# Editing a nanobody against a HEAT repeat protein

The surface this nanobody covers is a helical patch of charged, polar and hydrophobic side chains on a HEAT repeat domain-containing protein from Burkholderiaceae. Every structure and binding outcome here comes from computation, not measurement.

Target: MATTQDALKALIDLLHNGKNIADRGGAATGLGYIGGEEARAELIAALGKSRTSEERGIIATALGQATQR

Starting nanobody: QVQLQESGGGLVQAGGSLRLSCAASGRTLRILVMGWFRQAPGKEREFVAAIDTLRGSTKYVDSVKGRFTISRDNSKNTVYLEMNSLKPEDTAVYYCGAKGPDERGRSLEEKYDYWGQGTQVTVSS

Numbering is sequential along each chain, and residues belong to the binder unless marked as the target's. Each design edits the best one so far, called the template, and is compared with it.

## Design 1: T28Y + P101Q + R104H

Problem. Thr28 is in CDR1, Pro101 and Arg104 in CDR3. The starting nanobody has no reliable placement, so their contacts are unknown. Would these edits strengthen its predicted grip?

Solution. No, the predicted grip weakens. The placement stays uncertain, leaving no contacts to explain why.

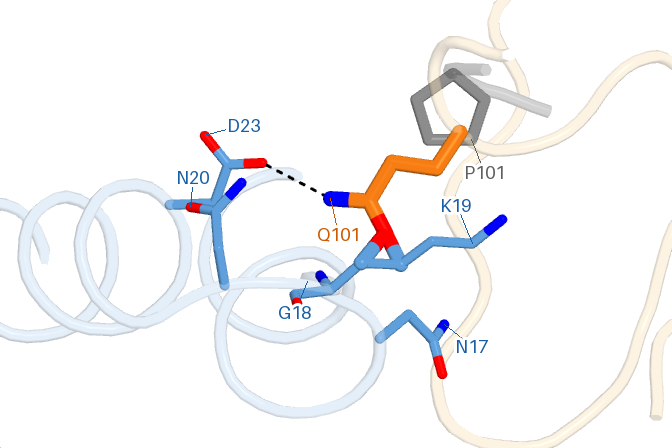
P101Q near target Asn17, Lys19 and Asn20, with the old binder laid onto the new pose (old side chain gray, new orange, target blue). These views use one predicted model apiece and draw its polar contacts as dashes; the text goes by what most predictions agree on, which may be fewer bonds.

## Design 2: L29S + E103S

Problem. Leu29 (CDR1) and Glu103 (CDR3) likewise have no known partners. Would you expect two serines to loosen the modelled hold?

Solution. No, the modelled hold tightens greatly, and this becomes the template. A definite pose appears, with Ser29 against target Leu8 and hydrogen-bonded to target Glu38. A small polar side chain plausibly fits where leucine cannot. Ser103 makes no lasting contact, though it may contribute by removing a negative charge near an acidic surface.

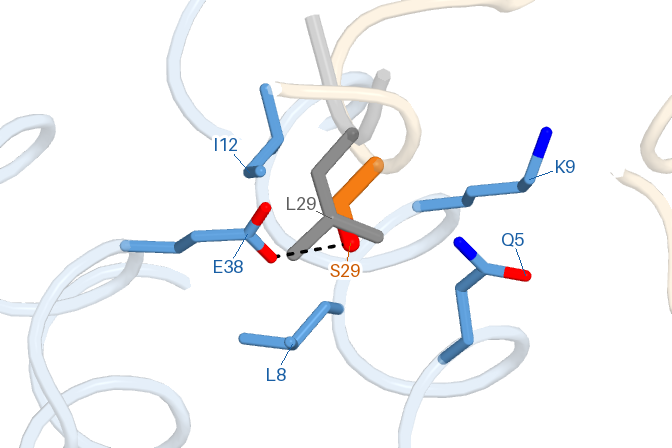
L29S beside target Leu8 and Glu38.

## Design 3: L32F + M34D + R55K

Problem. In CDR1, Leu32 rests on target Lys9 and Asp13, while Met34 has no steady partner. Arg55 (CDR2) forms a salt bridge with target Asp13. Do these edits render the binder less effective in the model?

Solution. Yes, it is predicted to be far less effective, and the pose becomes uncertain. Phenylalanine may crowd the interface, or Asp34 may put a charge in the nanobody's core.

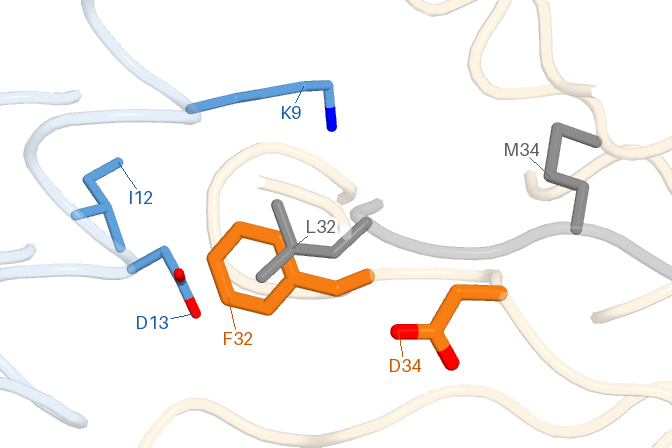
L32F and M34D with target Lys9, Ile12 and Asp13.

## Design 4: S29L + L54R

Problem. Ser29 meets target Leu8 and Glu38, and Leu54 (CDR2) lies against target Ala10. Should we expect binding to stay intact or change?

Solution. Predicted binding changes, much for the worse, with no dependable pose. Leucine cannot make serine's side-chain hydrogen bond, and Arg54 brings charge to a hydrophobic contact. Either could be responsible.

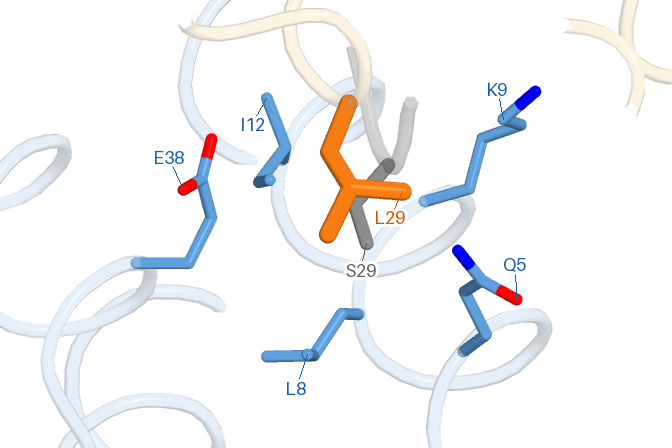
S29L among target Leu8, Ile12 and Glu38.

## Design 5: G26R + L32R + L54M

Problem. Gly26 (CDR1) grazes target Glu38, Leu32 covers target Lys9 and Asp13, and Leu54 meets target Ala10. Would these edits strengthen the computed grip?

Solution. No, the computed grip weakens sharply and the binder's position is unclear. Arginines might seem suited to the nearby acids, but Arg32 would also border target Lys9, and replacing glycine may restrict the loop.

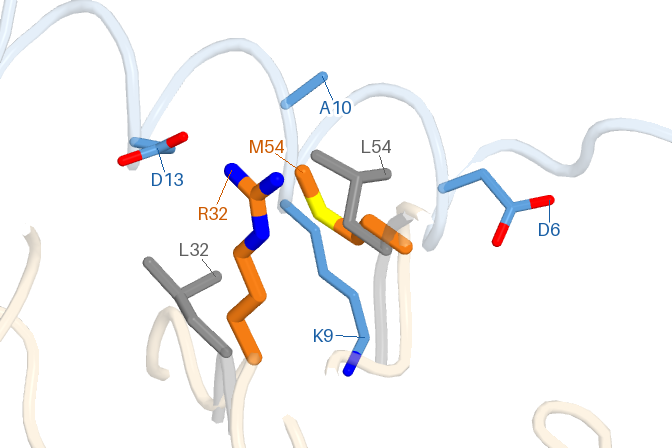
L54M and L32R near target Asp6, Lys9, Ala10 and Asp13, with the variant laid onto the earlier pose.

## Design 6: L32F + R55K + P101F

Problem. Leu32 and Arg55 both reach target Asp13. Pro101 sits on target Ile12 and His16, its backbone hydrogen-bonded to target Asn17. Would you expect the hold to loosen?

Solution. Yes, the predicted hold loosens, and no trustworthy pose remains. Two aromatic rings may be too bulky here. Since Met34 is untouched, M34D is not needed to unsettle the pose.

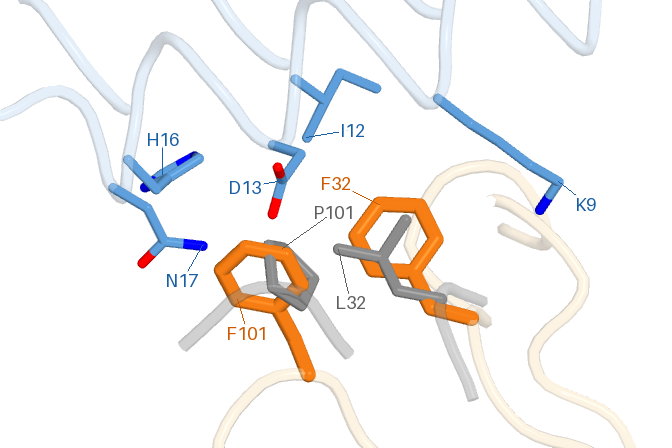
P101F and L32F against target Lys9, Ile12, Asp13 and His16.

## Design 7: P101F + D102F + D113Q

Problem. In CDR3, Pro101 covers target Ile12 and His16. Asp102 hydrogen-bonds to that histidine and pairs with target Lys49, while Asp113 has no regular partner. Do these edits make modelled binding less effective?

Solution. Yes, modelled binding is far less effective, without a settled pose. Losing proline's rigidity and aspartate's polar bonds together probably disrupts the loop's fit.

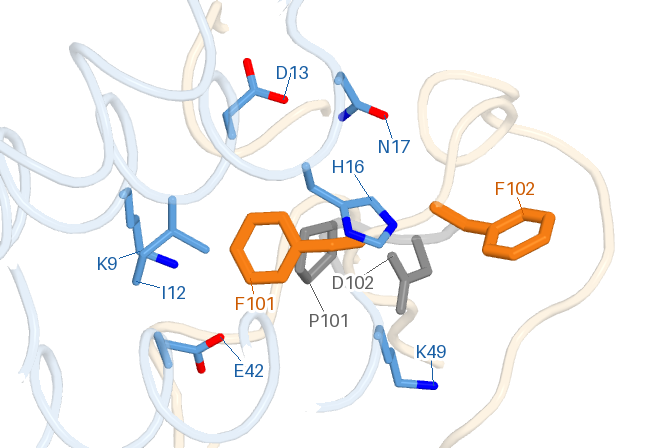
P101F and D102F near target Ile12, His16, Asn17 and Lys49.

## Design 8: T28Y + I31Q

Problem. Thr28 hydrogen-bonds to target Gln5, and Ile31 (CDR1) makes a backbone hydrogen bond with target Lys9. Should we expect these edits to preserve binding or change it?

Solution. Predicted binding falls steeply, and the placement becomes doubtful. Tyrosine carries its hydroxyl much farther out than threonine, and glutamine may support the loop less well than a branched hydrophobic residue.

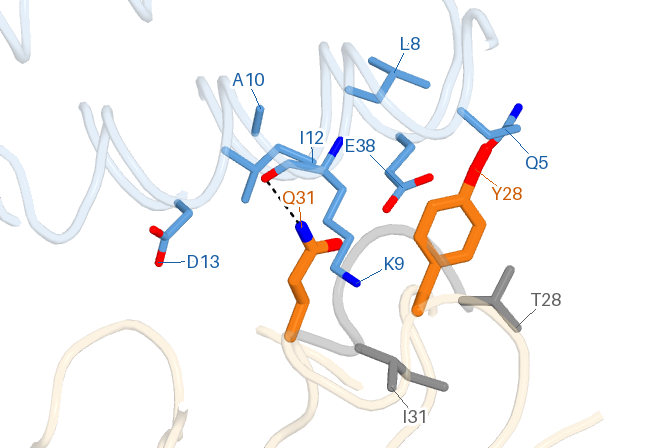
T28Y and I31Q beside target Gln5, Lys9 and Glu38.

## Design 9: S29A + D102G + R104E

Problem. Ser29 bonds to target Glu38, Asp102 engages target His16 and Lys49, and Arg104 lies against target Asp13 in a salt bridge. Would these edits strengthen the predicted grip?

Solution. No, the predicted grip weakens, although the pose survives. Ala29 still touches target Leu8 and makes a backbone bond with target Glu38. Gly102 only brushes the surface, and Glu104 loses contact, probably repelled by target Asp13. Arg106 takes over that salt bridge and Thr28 gains backbone bonds, apparently without making up the loss.

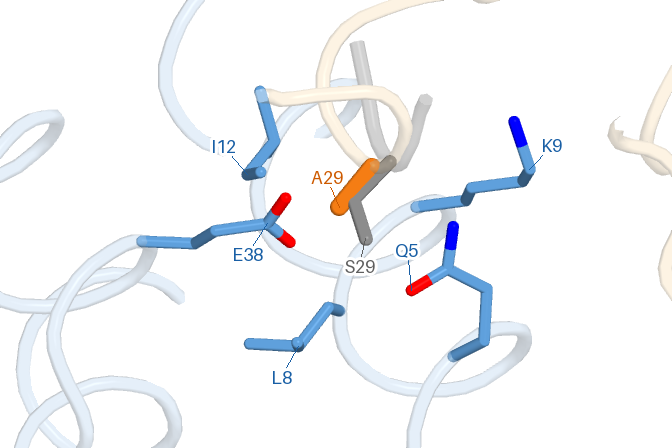
S29A beside target Leu8 and Glu38.

## Design 10: T28I + R30I

Problem. Thr28 bonds to target Gln5, and Arg30 (CDR1) forms a salt bridge with target Glu42. Would you expect two isoleucines to loosen the hold?

Solution. Yes, the computed hold loosens. Ile28 leans on target Gln5 without a hydrogen bond, and Ile30 skims target Ile12 and Glu42. Arg27 picks up the salt bridge, but hydrophobic contact seems a poor substitute at these polar sites.

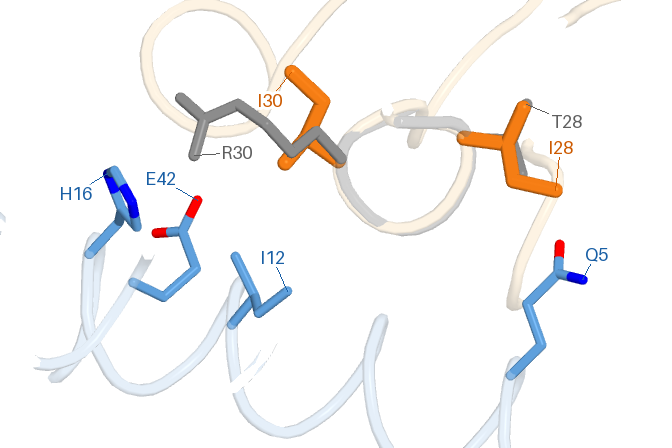
T28I and R30I with target Gln5, Ile12 and Glu42.

## Design 11: R27M + I31V

Problem. Arg27 (CDR1) has only glancing contact with target Glu37, Glu38 and Ala41. Ile31 makes its backbone bond with target Lys9. Do these edits render predicted binding less effective?

Solution. No, predicted binding is more effective, and this becomes the template. Met27 settles against target Glu38, while Val31 keeps the backbone bond. Methionine may cover glutamate's carbon chain better than an arginine that has no salt bridge, though the smaller valine could also help.

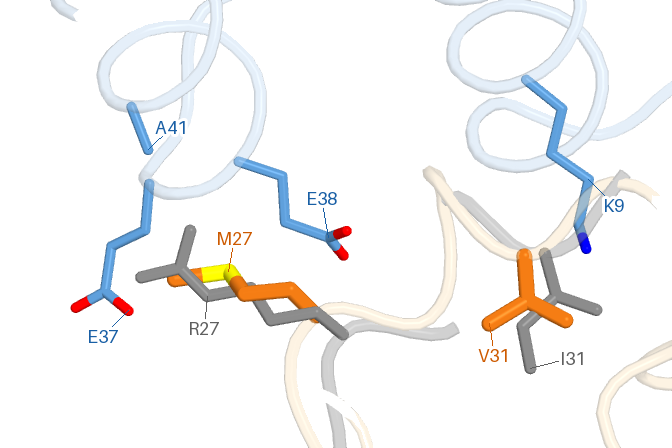
R27M and I31V near target Lys9, Glu37, Glu38 and Ala41.

## Design 12: L54F + P101L

Problem. Leu54 now rests on target Asp6 and Ala10, and Pro101 on target Ile12 and His16. Should we expect larger hydrophobic residues to leave binding intact?

Solution. No, modelled binding changes greatly for the worse, and the pose is unresolved. Both sites may have little spare room, and leucine lacks the ring with which proline constrains the backbone.

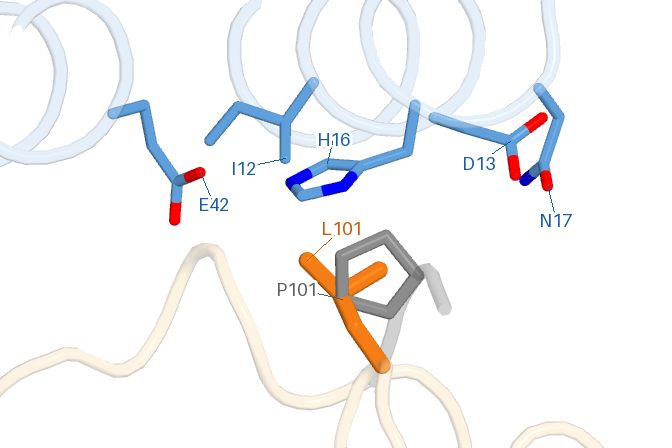
P101L beside target Ile12, His16 and Asn17.

## Design 13: S29K + R55H

Problem. Ser29 touches target Leu8 and bonds to target Glu38 through both side chain and backbone. Arg55 pairs with target Asp13. Would these edits strengthen the computed grip?

Solution. No, the computed grip is much weaker, with no credible placement. Lysine complements glutamate in charge but is probably too long for this spot, and mostly neutral histidine is a poor salt-bridge partner.

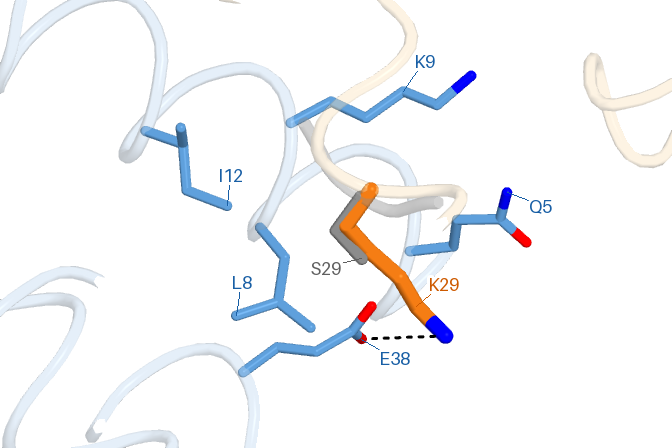
S29K among target Leu8, Lys9 and Glu38.

## Design 14: T28S + S29N

Problem. Thr28 bonds to target Gln5 and, through a backbone bond, to target Glu38, which Ser29 also holds. Would you expect these conservative edits to loosen the hold?

Solution. Yes, the predicted hold loosens greatly. Asn29 keeps the bonds to target Glu38 and touches more of the surface, but Ser28 trades target Gln5 for a backbone bond with target Lys9. Thr53 loses its bond to that lysine, and framework Asn77 switches to it from target Gln5. Slight reshaping of CDR1 seems to disturb the wider network.

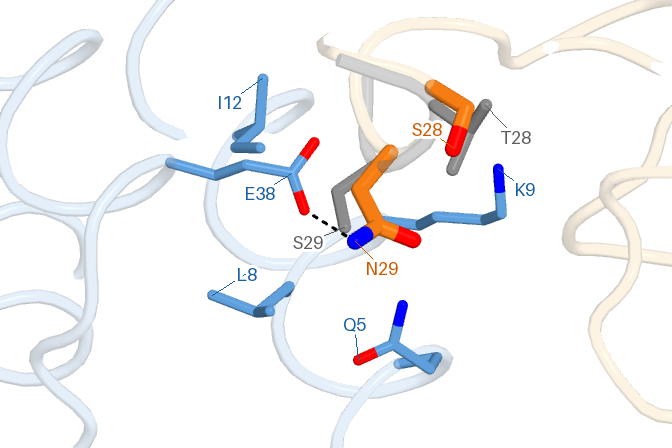
S29N and T28S with target Gln5, Leu8, Lys9 and Glu38.

## Design 15: M27R + S29L + G100P

Problem. Met27 and Ser29 both contact target Glu38, while Gly100 (CDR3) has no stable contact. Do these edits make the binder less effective in the model?

Solution. Yes, it is predicted to be far less effective. As in every design with Leu29, the pose is uncertain, though losing Met27 or stiffening CDR3 may share the blame.

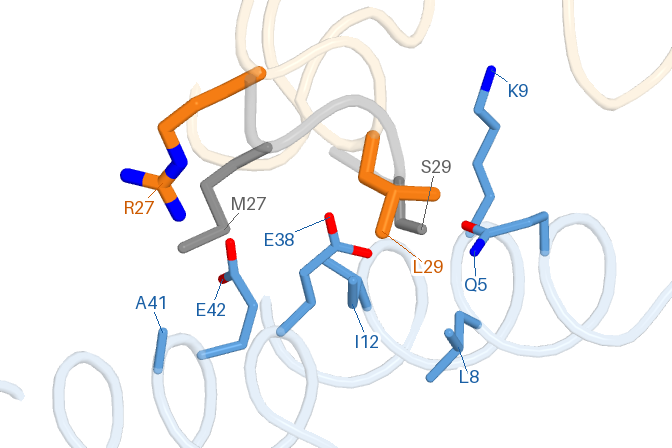
S29L and M27R near target Leu8, Glu38 and Ala41.

## Design 16: R30F + V31L + R104Y

Problem. Arg30 pairs with target Glu42, and Val31 makes a backbone bond with target Lys9. Arg104 pairs with target Asp13 and touches target Asn17. Should we expect binding to stay intact or change?

Solution. Computed binding changes, much for the worse, and the binder cannot be placed reliably. Neutral aromatic rings cannot replace the two salt bridges, a likely cause, although Leu31 may also matter.

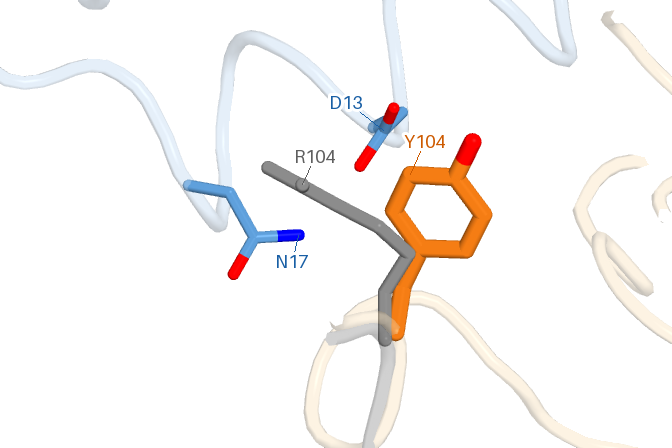
R104Y near target Asp13 and Asn17, with the variant laid onto the earlier pose.

## Design 17: R30S + L32Q

Problem. Arg30 bridges to target Glu42, and Leu32 lies across target Lys9 and Asp13. Would neutral polar replacements strengthen the predicted grip?

Solution. No, the predicted grip weakens sharply. Ser30 hardly reaches the target, and Gln32 hydrogen-bonds to the backbone of target Lys9. That bond apparently cannot repay the lost salt bridge and packing.

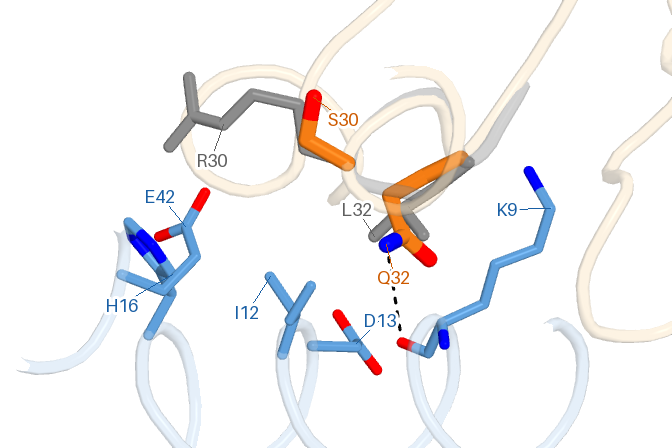
R30S and L32Q with target Lys9, Asp13 and Glu42.

## Design 18: K99R + R106S + E109P

Problem. Lys99, Arg106 and Glu109 are in CDR3, and none touches the target consistently. Would you expect these edits to loosen the hold?

Solution. No, the modelled hold tightens, and this becomes the template. The new residues have no steady contacts either, so contacts do not explain the gain. A better-organized loop is one possibility.

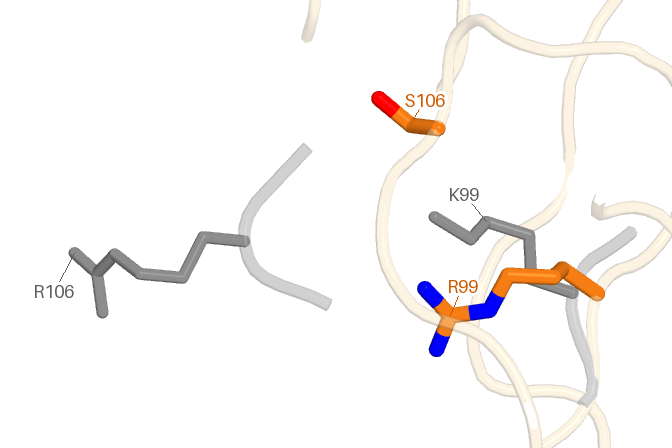
K99R and R106S, with no target residue close enough to be drawn.

## Design 19: L32R + D102L

Problem. Leu32 covers target Lys9 and Asp13, and Asp102 hydrogen-bonds to target His16. Do these edits render predicted binding less effective?

Solution. Yes, predicted binding is far less effective. Arg32 only grazes target Asp13, Leu102 touches target His16 without a hydrogen bond, and Arg104 loses its salt bridge. A second arginine near target Asp13 may displace the first.

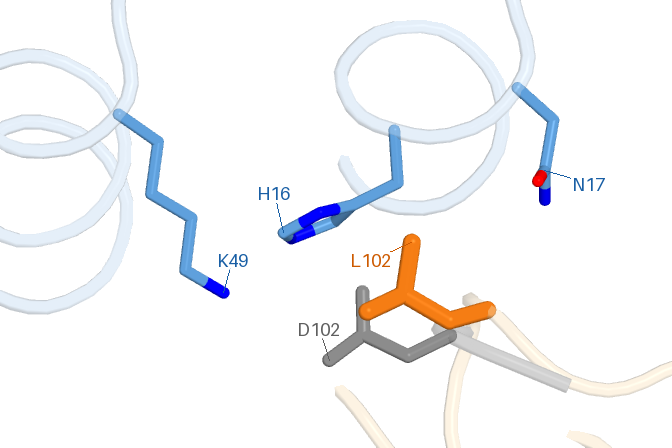
D102L near target His16, Asn17 and Lys49.

## The resulting nanobody

Design 18 is the best overall, with a confidently modelled interface and far better predicted binding than the start. It carries L29S + E103S, R27M + I31V and K99R + R106S + E109P.

Final sequence: QVQLQESGGGLVQAGGSLRLSCAASGMTSRVLVMGWFRQAPGKEREFVAAIDTLRGSTKYVDSVKGRFTISRDNSKNTVYLEMNSLKPEDTAVYYCGARGPDSRGSSLPEKYDYWGQGTQVTVSS

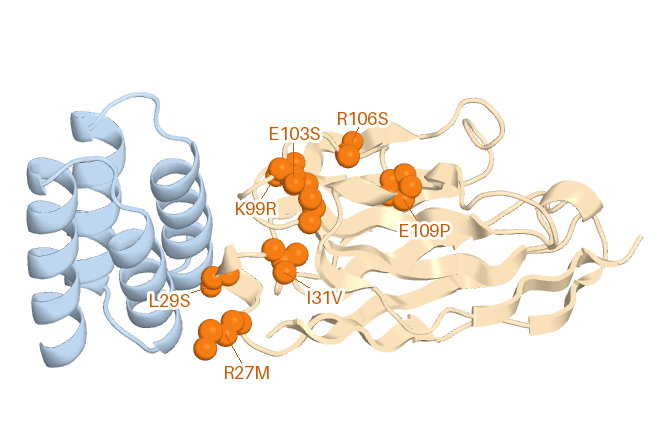
The whole final complex, with the target pale blue, the binder pale orange and side chains that differ from the start as orange spheres.

## What this target wants

The predictions favor a closely fitted CDR1, although edits always come in groups, so single-position preferences are inferences. They favor small, hydroxyl-bearing Ser29 at target Leu8 and Glu38, Thr28 for target Gln5, and positive Arg30 for target Glu42. Hydrophobic Met27 and Leu32 cover the carbon portions of charged target side chains, while compact Val31 keeps a backbone bond with target Lys9.

In CDR3, the favored residues are rigid Pro101 on target Ile12 and His16, polar Asp102 bonding to that histidine, and Arg104 pairing with target Asp13. In CDR2, Leu54 covers target Asp6 and Ala10, and Thr53 bonds to target Lys9. Framework Lys76 and Asn77 engage target Asp6 and Gln5.

The predictions disfavor anything larger than serine at binder position 29, aromatic or polar replacements for Leu32, replacing Pro101 or Leu54, and giving up the charges of Arg30 and Arg104. Adding an arginine merely because a target acid is nearby is not rewarded: fit appears to matter as much as charge.